# Substitutions in an antibody against a bacterial monooxygenase

The target was an antibiotic biosynthesis monooxygenase from Gammaproteobacteria.

Target sequence: MSANIILEIKASTGKIEEVKDFFREILPATRLYEGYISLDVLQNLDDPTELVISECWESREAYQQYFNWRAETGVFEKLASMIEGVPKVRFLENTGI

Starting Fv, with heavy and light chains each numbered sequentially: VH: EVQLVESGGGLIQPGGSLRLSCAASGLTFSDNNMHWVRQAPGKGLEWVSVLYENGTTKYADSVKGRFTISRNNSKNTLYLQMNSLRAEDTAIYYCARSGRGGFDSWGQGTLVTVSS VL: DIQMTQSPSSVSASVGDRVTITCRASQGILGLLAWYQQKPGKAPQLLIYAAKKLESGVPPRFSGSGSGTDFTLTITSLQPEDFASYYCQQNFIFFRGTFGGGTKVEIK

In silico complex, binder last:
């Protein structure tokens, strides 16, 4: 069963372009990872420091394998240096509505 | 082999200032994220501060505005400047490196005692 | 902030015993959980990262399990050198690595 993931982050003051460049750098490898289906990096029109990454993966397990790989490379720690607050992540099922 | 050695702890009065140092060998600070973690006597671990390899800093709310983390890359040394010290800052202070999902290198710690 | 609740606070055990320590996060942390061992008078040492992966040099009697919010450290056959304090830590957000309250494993 495919998994929809919503990741919400807020860039630190003055860091929004650095955060976007970070995603430009790492996401090509994401798109090649086993189980990847799609993603969009979306910017909040009412607060340009907020990004929403909307992803779809073949399963929750496929996303977890990808996530574990990224965690071991230190990429999440690099992201953490450019953002504030706690990132919000939600695992969602498509209701078919 | 990564080695981290803290120094600069001691006895200080409330309101005083103290600077801790952490000397490193076997790592390059520009390639690593470094942390201070403290442990009050008989208590658990409390994260204090991070200095990311890119120079960005973050602090625990309990120390924000009073403590400053910094480094000198040519001396391979991390610092924690502690101002306006309070009794609750009494602890062993460890420097640590983060990587691979955890703090994989720690120093031996240096004791800071804040007491009249 | 992510709160980490660790239990029990202490356990008395004998050499050869199976010991289980639990850690609960106030929200899901996607398996980014570390376990540390701290012997008296020493700095903590990393045992397990990513909830289940053993750090290099850690004996296989240590294992980590769990997902979502609930995580477990297990020592399958307690040895004399394992009497120590154990801490969990969420690593979901590296700038604020919240620790559990700790578990002291004592000789019975």
């Amino acid at each position: 069963m495919s998994a929809n993931i919503i990741l919400e982050i807020k860039a630190s003051t003055g860091k929004i372009e650095e955060v976007k460049d970070f995603f430009r750098e790492i996401l090509p490898a994401t798109r090649l990872y086993e189980g990847y289906i799609s993603l969009d990096v979306l910017q909040n029109l009412d607060d340009p420091t907020e990004l929403v990454i909307s992803e779809c993966w073949e399963s929750r397990e496929a996303y977890q394998q990808y996530f574990n790989w990224r965690a071991e490379t230190g990429v999440f720690e690099k992201l953490a240096s450019m953002i504030e607050g706690v990132p919000k992540v939600r695992f969602l099922e498509n209701t078919g509505i | 082999e990564v080695q981290l050695v803290e120094s600069g702890g001691g006895l200080i009065q409330p309101g005083g200032s103290l600077r801790l140092s952490c000397a490193a060998s076997g790592l390059t600070f520009s390639d690593n994220n470094m942390h201070w973690v403290r442990q009050a006597p008989g208590k658990g671990l409390e994260w204090v501060s991070v200095l990311y390899e890119n120079g960005t800093t973050k602090y625990a709310d309990s120390v924000k505005g009073r403590f400053t983390i910094s480094r000198n890359n040519s001396k391979n040394t991390l610092y924690l400047q502690m101002n306006s010290l309070r009794a609750e800052d009494t602890a062993i202070y460890y420097c640590a490196r983060s990587g691979r999902g955890g703090f994989d290198s720690w120093g031996q710690g240096t004791l800071v005692t804040v007491s009249s | 902030d992510i709160q980490m609740t660790q239990s029990p606070s202490s356990v008395s055990a004998s050499v050869g015993d199976r010991v289980t320590i639990t850690c609960r996060a106030s929200q899901g942390i996607l398996g980014l959980l570390a376990w540390y061992q701290q012997k008296p008078g020493k700095a903590p040492q990393l045992l397990i990262y990513a909830a289940k992966k053993l750090e290099s040099g850690v004996p296989p009697r240590f294992s980590g399990s769990g997902s979502g919010t609930d995580f477990t450290l297990t020592i399958t056959s307690l040895q004399p050198e394992d009497f120590a304090s154990y801490y969990c830590q969420q690593n979901f957000i590296f700038f604020r690595g919240t620790f559990g309250g700790g578990t002291k494993v004592e000789i019975k």

All structures and outcomes here were computed, and none was tested experimentally.

## Trial 1

Heavy Y52K and K58R in CDR-H2 came with light L30I in CDR-L1. Heavy Y52 had rested on target E77, A80 and S81, and heavy K58 had hydrogen-bonded to target I83's backbone. Light L30 had contacted target Q64, F67, V89 and F91.

The variant ranked far lower than the start. It could not be placed reliably on the target, so no contacts explained the drop.

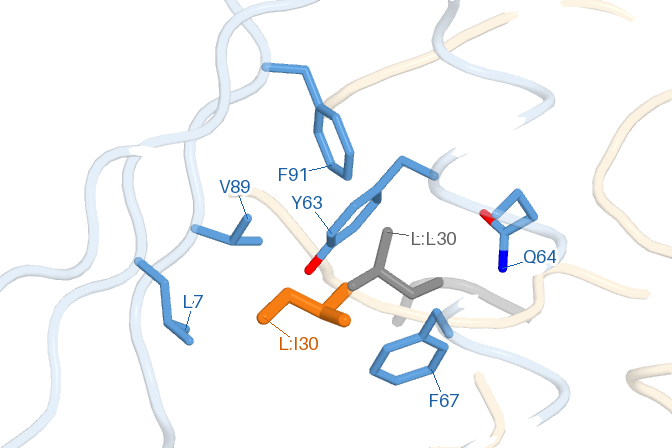
Light L30I, old side chain gray and new orange, with target Q64, F67, V89 and F91 in blue. Throughout, dashed lines are the polar contacts of just the one model drawn; the text follows the consensus of the predictions, so the two can differ.

## Trial 2

Heavy S98R (CDR-H3) replaced a serine hydrogen-bonded to target E77, and light I93L (CDR-L3) changed a contact with target V86.

The score was essentially unchanged, and the start remained the baseline. Arginine formed a salt bridge with target E77 and leucine met target P87, but lost hydrogen bonds from heavy N33 and light L30 may have offset this.

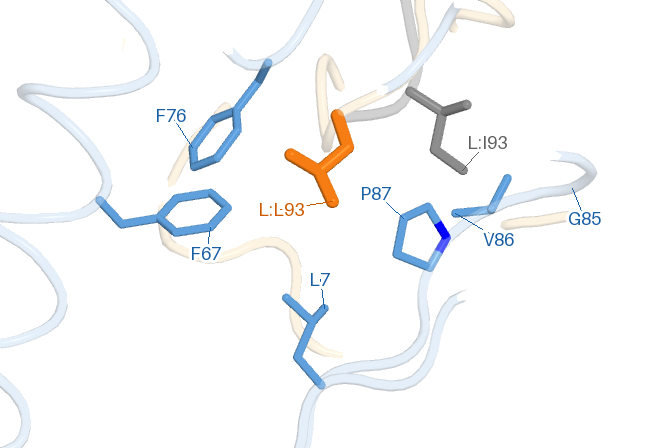
Light I93L near target F67, F76, V86 and P87.

## Trial 3

Light I93L returned with light L30F and L32S. Both CDR-L1 leucines had touched target F67, and the isoleucine target V86.

This design ranked higher and became the baseline. Light F30 lay against target Y63, Q64, F67 and F91, light L93 reached target F67, F76 and P87, and light S32 made little contact. Better coverage of the aromatic patch probably helped, though no single substitution could be credited.

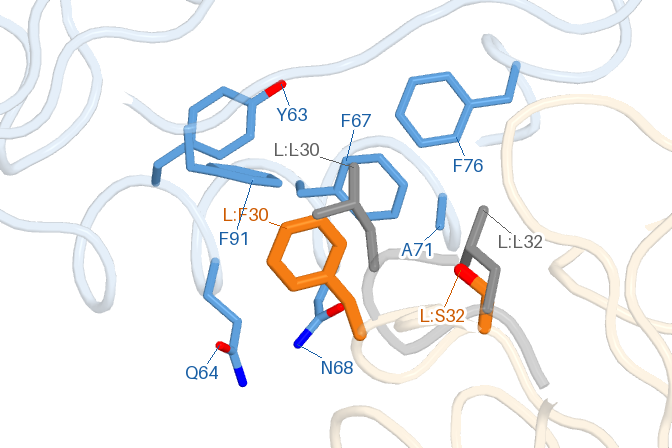
Light L30F and L32S beside target Y63, F67, A71 and F91.

## Trial 4

Heavy T56A, S98R and G99Y came next. The CDR-H2 threonine had hydrogen-bonded to target S81's backbone and the serine to target E77, while the glycine had no stable partner.

The result was superior by the score, and all three were kept. Alanine still touched target S81, arginine paired with target E77, and tyrosine made no lasting contact. Charge pairing may have contributed, although the same arginine had brought no net gain in trial 2.

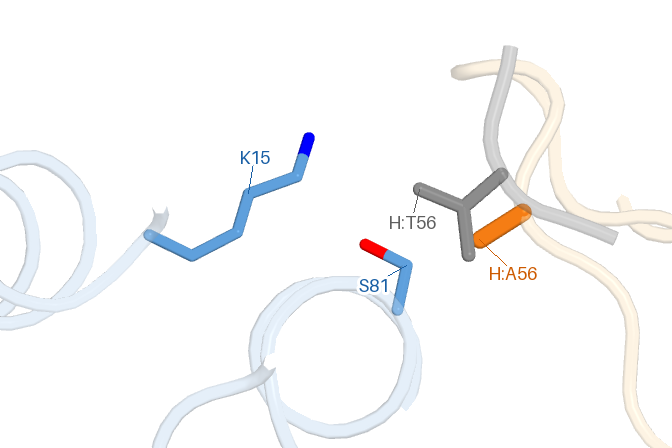
Heavy T56A with target K15 and S81.

## Trial 5

Heavy Y52F and A56V altered two neighbours of target S81; the tyrosine had also touched target A80.

The pair ranked lower. Both contacts with target S81 survived, and phenylalanine also met target E77 and A80, so the contacts left the decline unexplained.

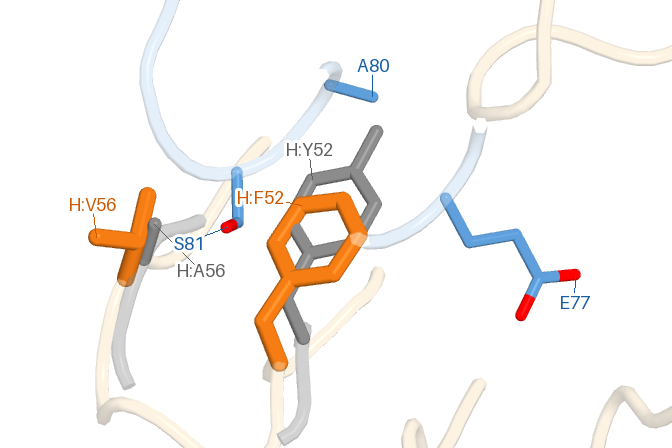
Heavy Y52F and A56V facing target E77, A80 and S81.

## Trial 6

Heavy N33F (CDR-H1) accompanied light Y49K (framework) and F94V (CDR-L3). The asparagine had grazed target E77, the tyrosine had grazed target E72, and the phenylalanine had leaned on target F76.

This set was inferior by the score. Heavy F33 packed against target E77, light K49 found no steady partner, and light V94 met target V86 instead of F76. Losing the aromatic pairing was one possible cost.

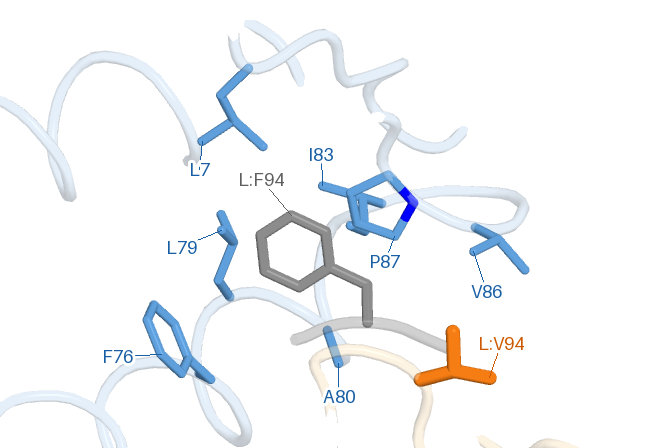
Light F94V amid target F76, A80, V86 and P87.

## Trial 7

Heavy R100T changed a CDR-H3 contact with target E72. Light F30W and L93T changed residues that had covered target Y63, F67, F76 and F91 between them.

The design ranked below the baseline. Heavy T100 still touched target E72, but tryptophan missed target F91 and light T93 only brushed target V86. A small polar residue probably suited the target's phenylalanines less than leucine did.

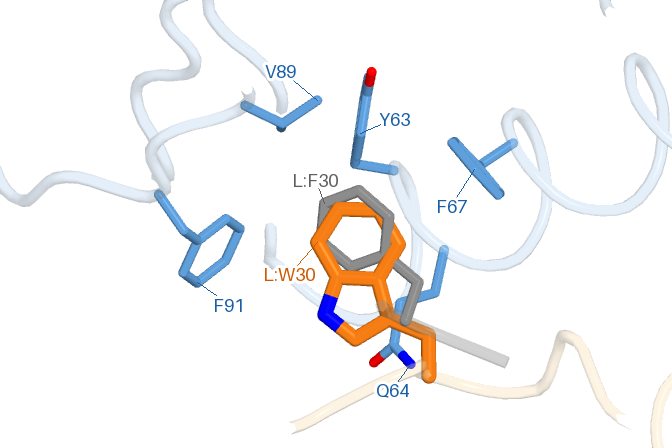
Light F30W near target Y63, Q64, F67 and F91.

## Trial 8

The light chain received G31W, K53E and F92T. The glycine had skimmed target N68, the CDR-L2 lysine had formed a salt bridge with target E72, and the phenylalanine had covered target F67 and V89.

By the score, this was far inferior. Tryptophan gained contacts with target Q64 and F67, but the other two positions disengaged. Placing an acid near target E72 and removing a hydrophobic ring were both plausible causes.

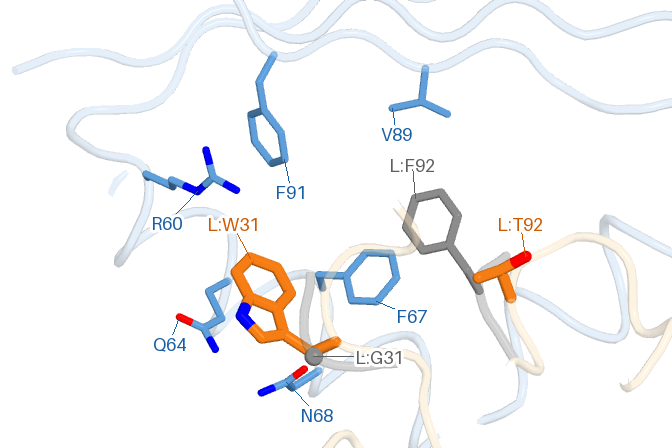
Light G31W and F92T with target Q64, F67, N68 and V89.

## Trial 9

Heavy Y52L and N54R were combined with light F94T. Previously, the tyrosine had touched target A80 and S81, the asparagine had hydrogen-bonded to target S81, and the phenylalanine had met target F76.

The variant ranked much lower. Leucine retained only target S81, arginine had no steady contact, and threonine merely grazed target A80. Light K53 also lost its salt bridge, suggesting a loosening across both chains.

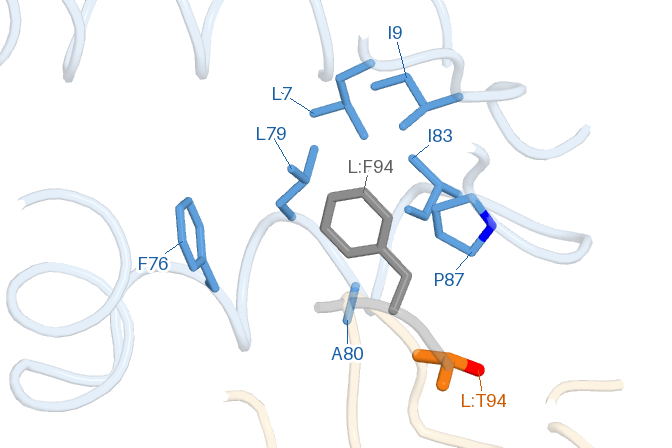
Light F94T near target F76, L79, A80 and I83.

## Trial 10

Heavy F29V altered a CDR-H1 residue without stable target contacts, while light F30V replaced the ring lying on target Y63, F67 and F91.

The pair ranked higher and was carried forward. Light V30 kept those contacts, added target Q64 and V89, and hydrogen-bonded through its backbone to target Q64. A compact hydrophobe may have let the loop settle closer, although heavy V29, still without a target partner, could have acted indirectly.

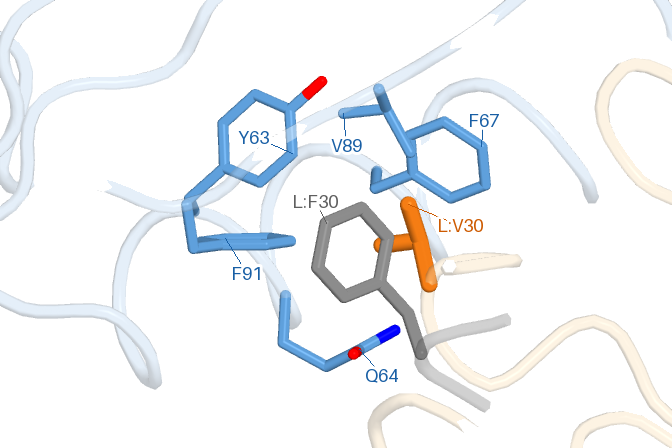
Light F30V against target Y63, Q64, F67, V89 and F91.

## Trial 11

Heavy N33H joined light F94V and F95Y. The asparagine had touched target E77. Light F94 had contacted target A71, F76 and E77, and light F95 target A80, I83, E84, G85 and P87.

The ranking hardly moved, so the baseline stayed. Histidine kept target E77, valine held target F76 and E77, and tyrosine hydrogen-bonded to target G85's backbone. Unlike in trial 6, valine reached target F76, perhaps explaining the tolerance here.

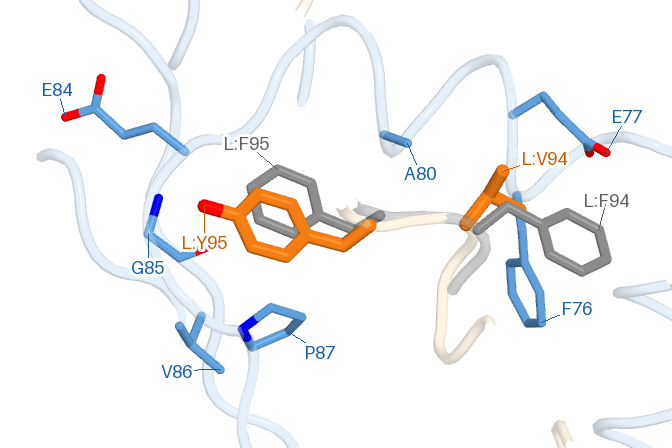
Light F95Y and F94V alongside target F76, E77, G85 and P87.

## Trial 12

Light Y49H and F95P replaced a tyrosine grazing target E72 and the ring spread over target A80 and the I83–P87 loop.

The outcome was far inferior by the score. Histidine hydrogen-bonded to target E72, but proline scarcely reached target A80, and light F94 lost target A71 and F76. Proline's constrained backbone may have distorted CDR-L3.

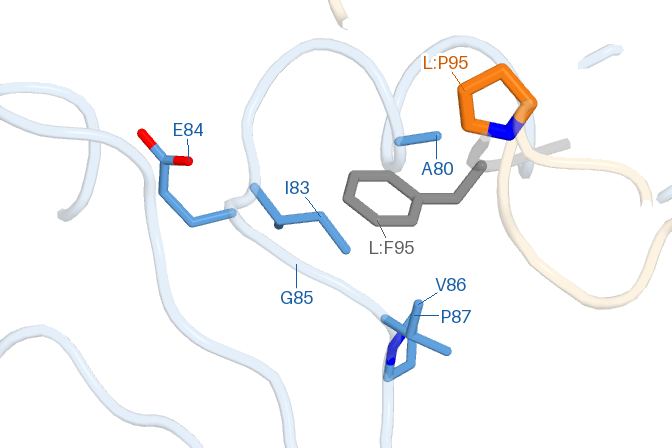
Light F95P beside target A80 and the I83–P87 loop.

## Trial 13

Heavy Y52Q came with light G28V and F94D. The tyrosine had covered target E77, A80 and S81, the CDR-L1 glycine had skimmed target V89, and the phenylalanine had met target A71, F76 and E77.

This combination ranked far lower. Valine packed against target V89 and F91, but glutamine kept only target S81 and aspartate just brushed target A80. A carboxylate probably fitted poorly between target F76 and acidic E77.

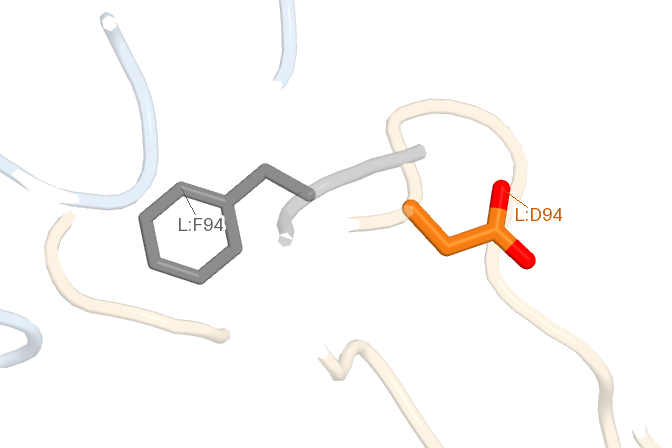
Light F94D, with the old binder laid onto the new pose and no target residue close enough to draw.

## Trial 14

Heavy R98V and light F95V replaced the arginine paired with target E77 and the ring on the target's I83–P87 loop.

The design was about level with the baseline and was not kept. The salt bridge vanished, while light V95 still touched target A80, I83 and P87. Apparently neither that charge pair nor that ring was essential here.

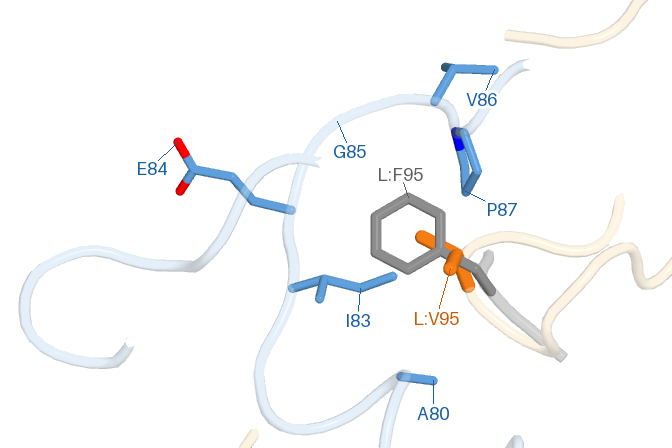
Light F95V with target A80, I83 and P87.

## Trial 15

Light G31T and F92Y changed a glycine at the edge of target Q64 and a phenylalanine on target F67, P87 and V89.

They proved inferior by the score. Threonine hydrogen-bonded to target N68 and tyrosine added target L7, but light V30 lost target V89 and heavy Y52 lost target E77. The extra bulk may have displaced existing packing.

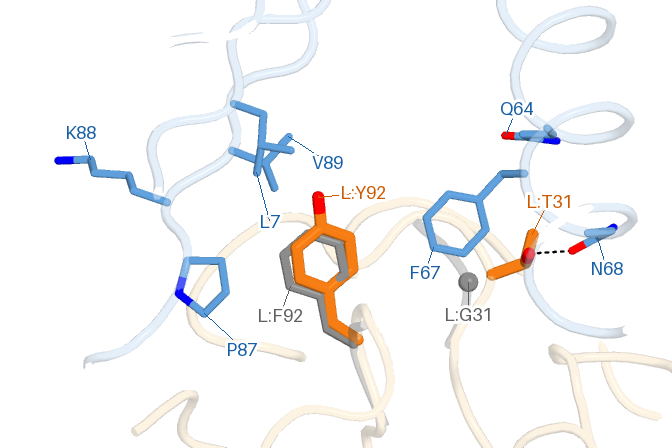
Light F92Y and G31T among target L7, F67, N68 and V89.

## Trial 16

Heavy Y52F and R98G were tried with light Q27Y in CDR-L1. Both heavy residues had contacted target E77, and the glutamine had hydrogen-bonded to target P87's backbone.

The variant ranked lower. All three interactions disappeared, although heavy F52 retained target A80 and S81. Light F94 and F95 also lost contacts, so the cost may have been shared among several positions.

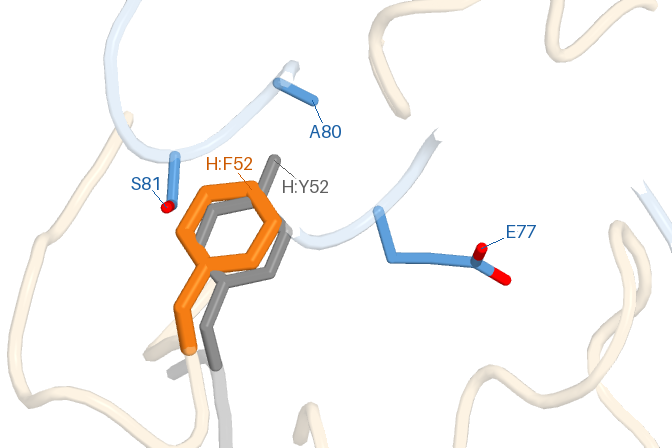
Heavy Y52F near target E77, A80 and S81.

## The final design and what the target favored

The best design came from trial 10 and ranked far higher than the start, with a confidently predicted interface. It carried heavy F29V, T56A, S98R and G99Y, plus light L30V, L32S and I93L.

Final sequence: VH: EVQLVESGGGLIQPGGSLRLSCAASGLTVSDNNMHWVRQAPGKGLEWVSVLYENGATKYADSVKGRFTISRNNSKNTLYLQMNSLRAEDTAIYYCARRYRGGFDSWGQGTLVTVSS VL: DIQMTQSPSSVSASVGDRVTITCRASQGIVGSLAWYQQKPGKAPQLLIYAAKKLESGVPPRFSGSGSGTDFTLTITSLQPEDFASYYCQQNFLFFRGTFGGGTKVEIK

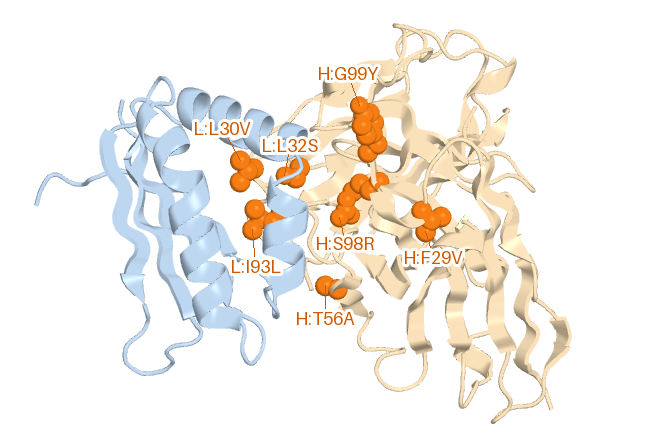
The final complex, with the target pale blue, the binder pale orange and side chains that differ from the start as orange spheres.

The predictions favored hydrophobic light-chain coverage of target F67, F76, V89 and F91, supplied by compact V30 alongside F92, L93 and F94. Light F95 covered the target's I83–P87 loop, where tyrosine or valine was tolerated in combination.

Around this core, they favored heavy Y52 over target E77, A80 and S81, with hydrogen bonds from heavy N54 to target S81 and from heavy K58 and light Q27 to the loop's backbone. Light K53 and heavy R98 complemented target E72 and E77, although the arginine appeared replaceable.

The substitutions to avoid, all inferred from combinations, were small polar or acidic residues at light 92–94, proline at light 95, an acid at light 53, added bulk at light 31, and replacements for heavy Y52.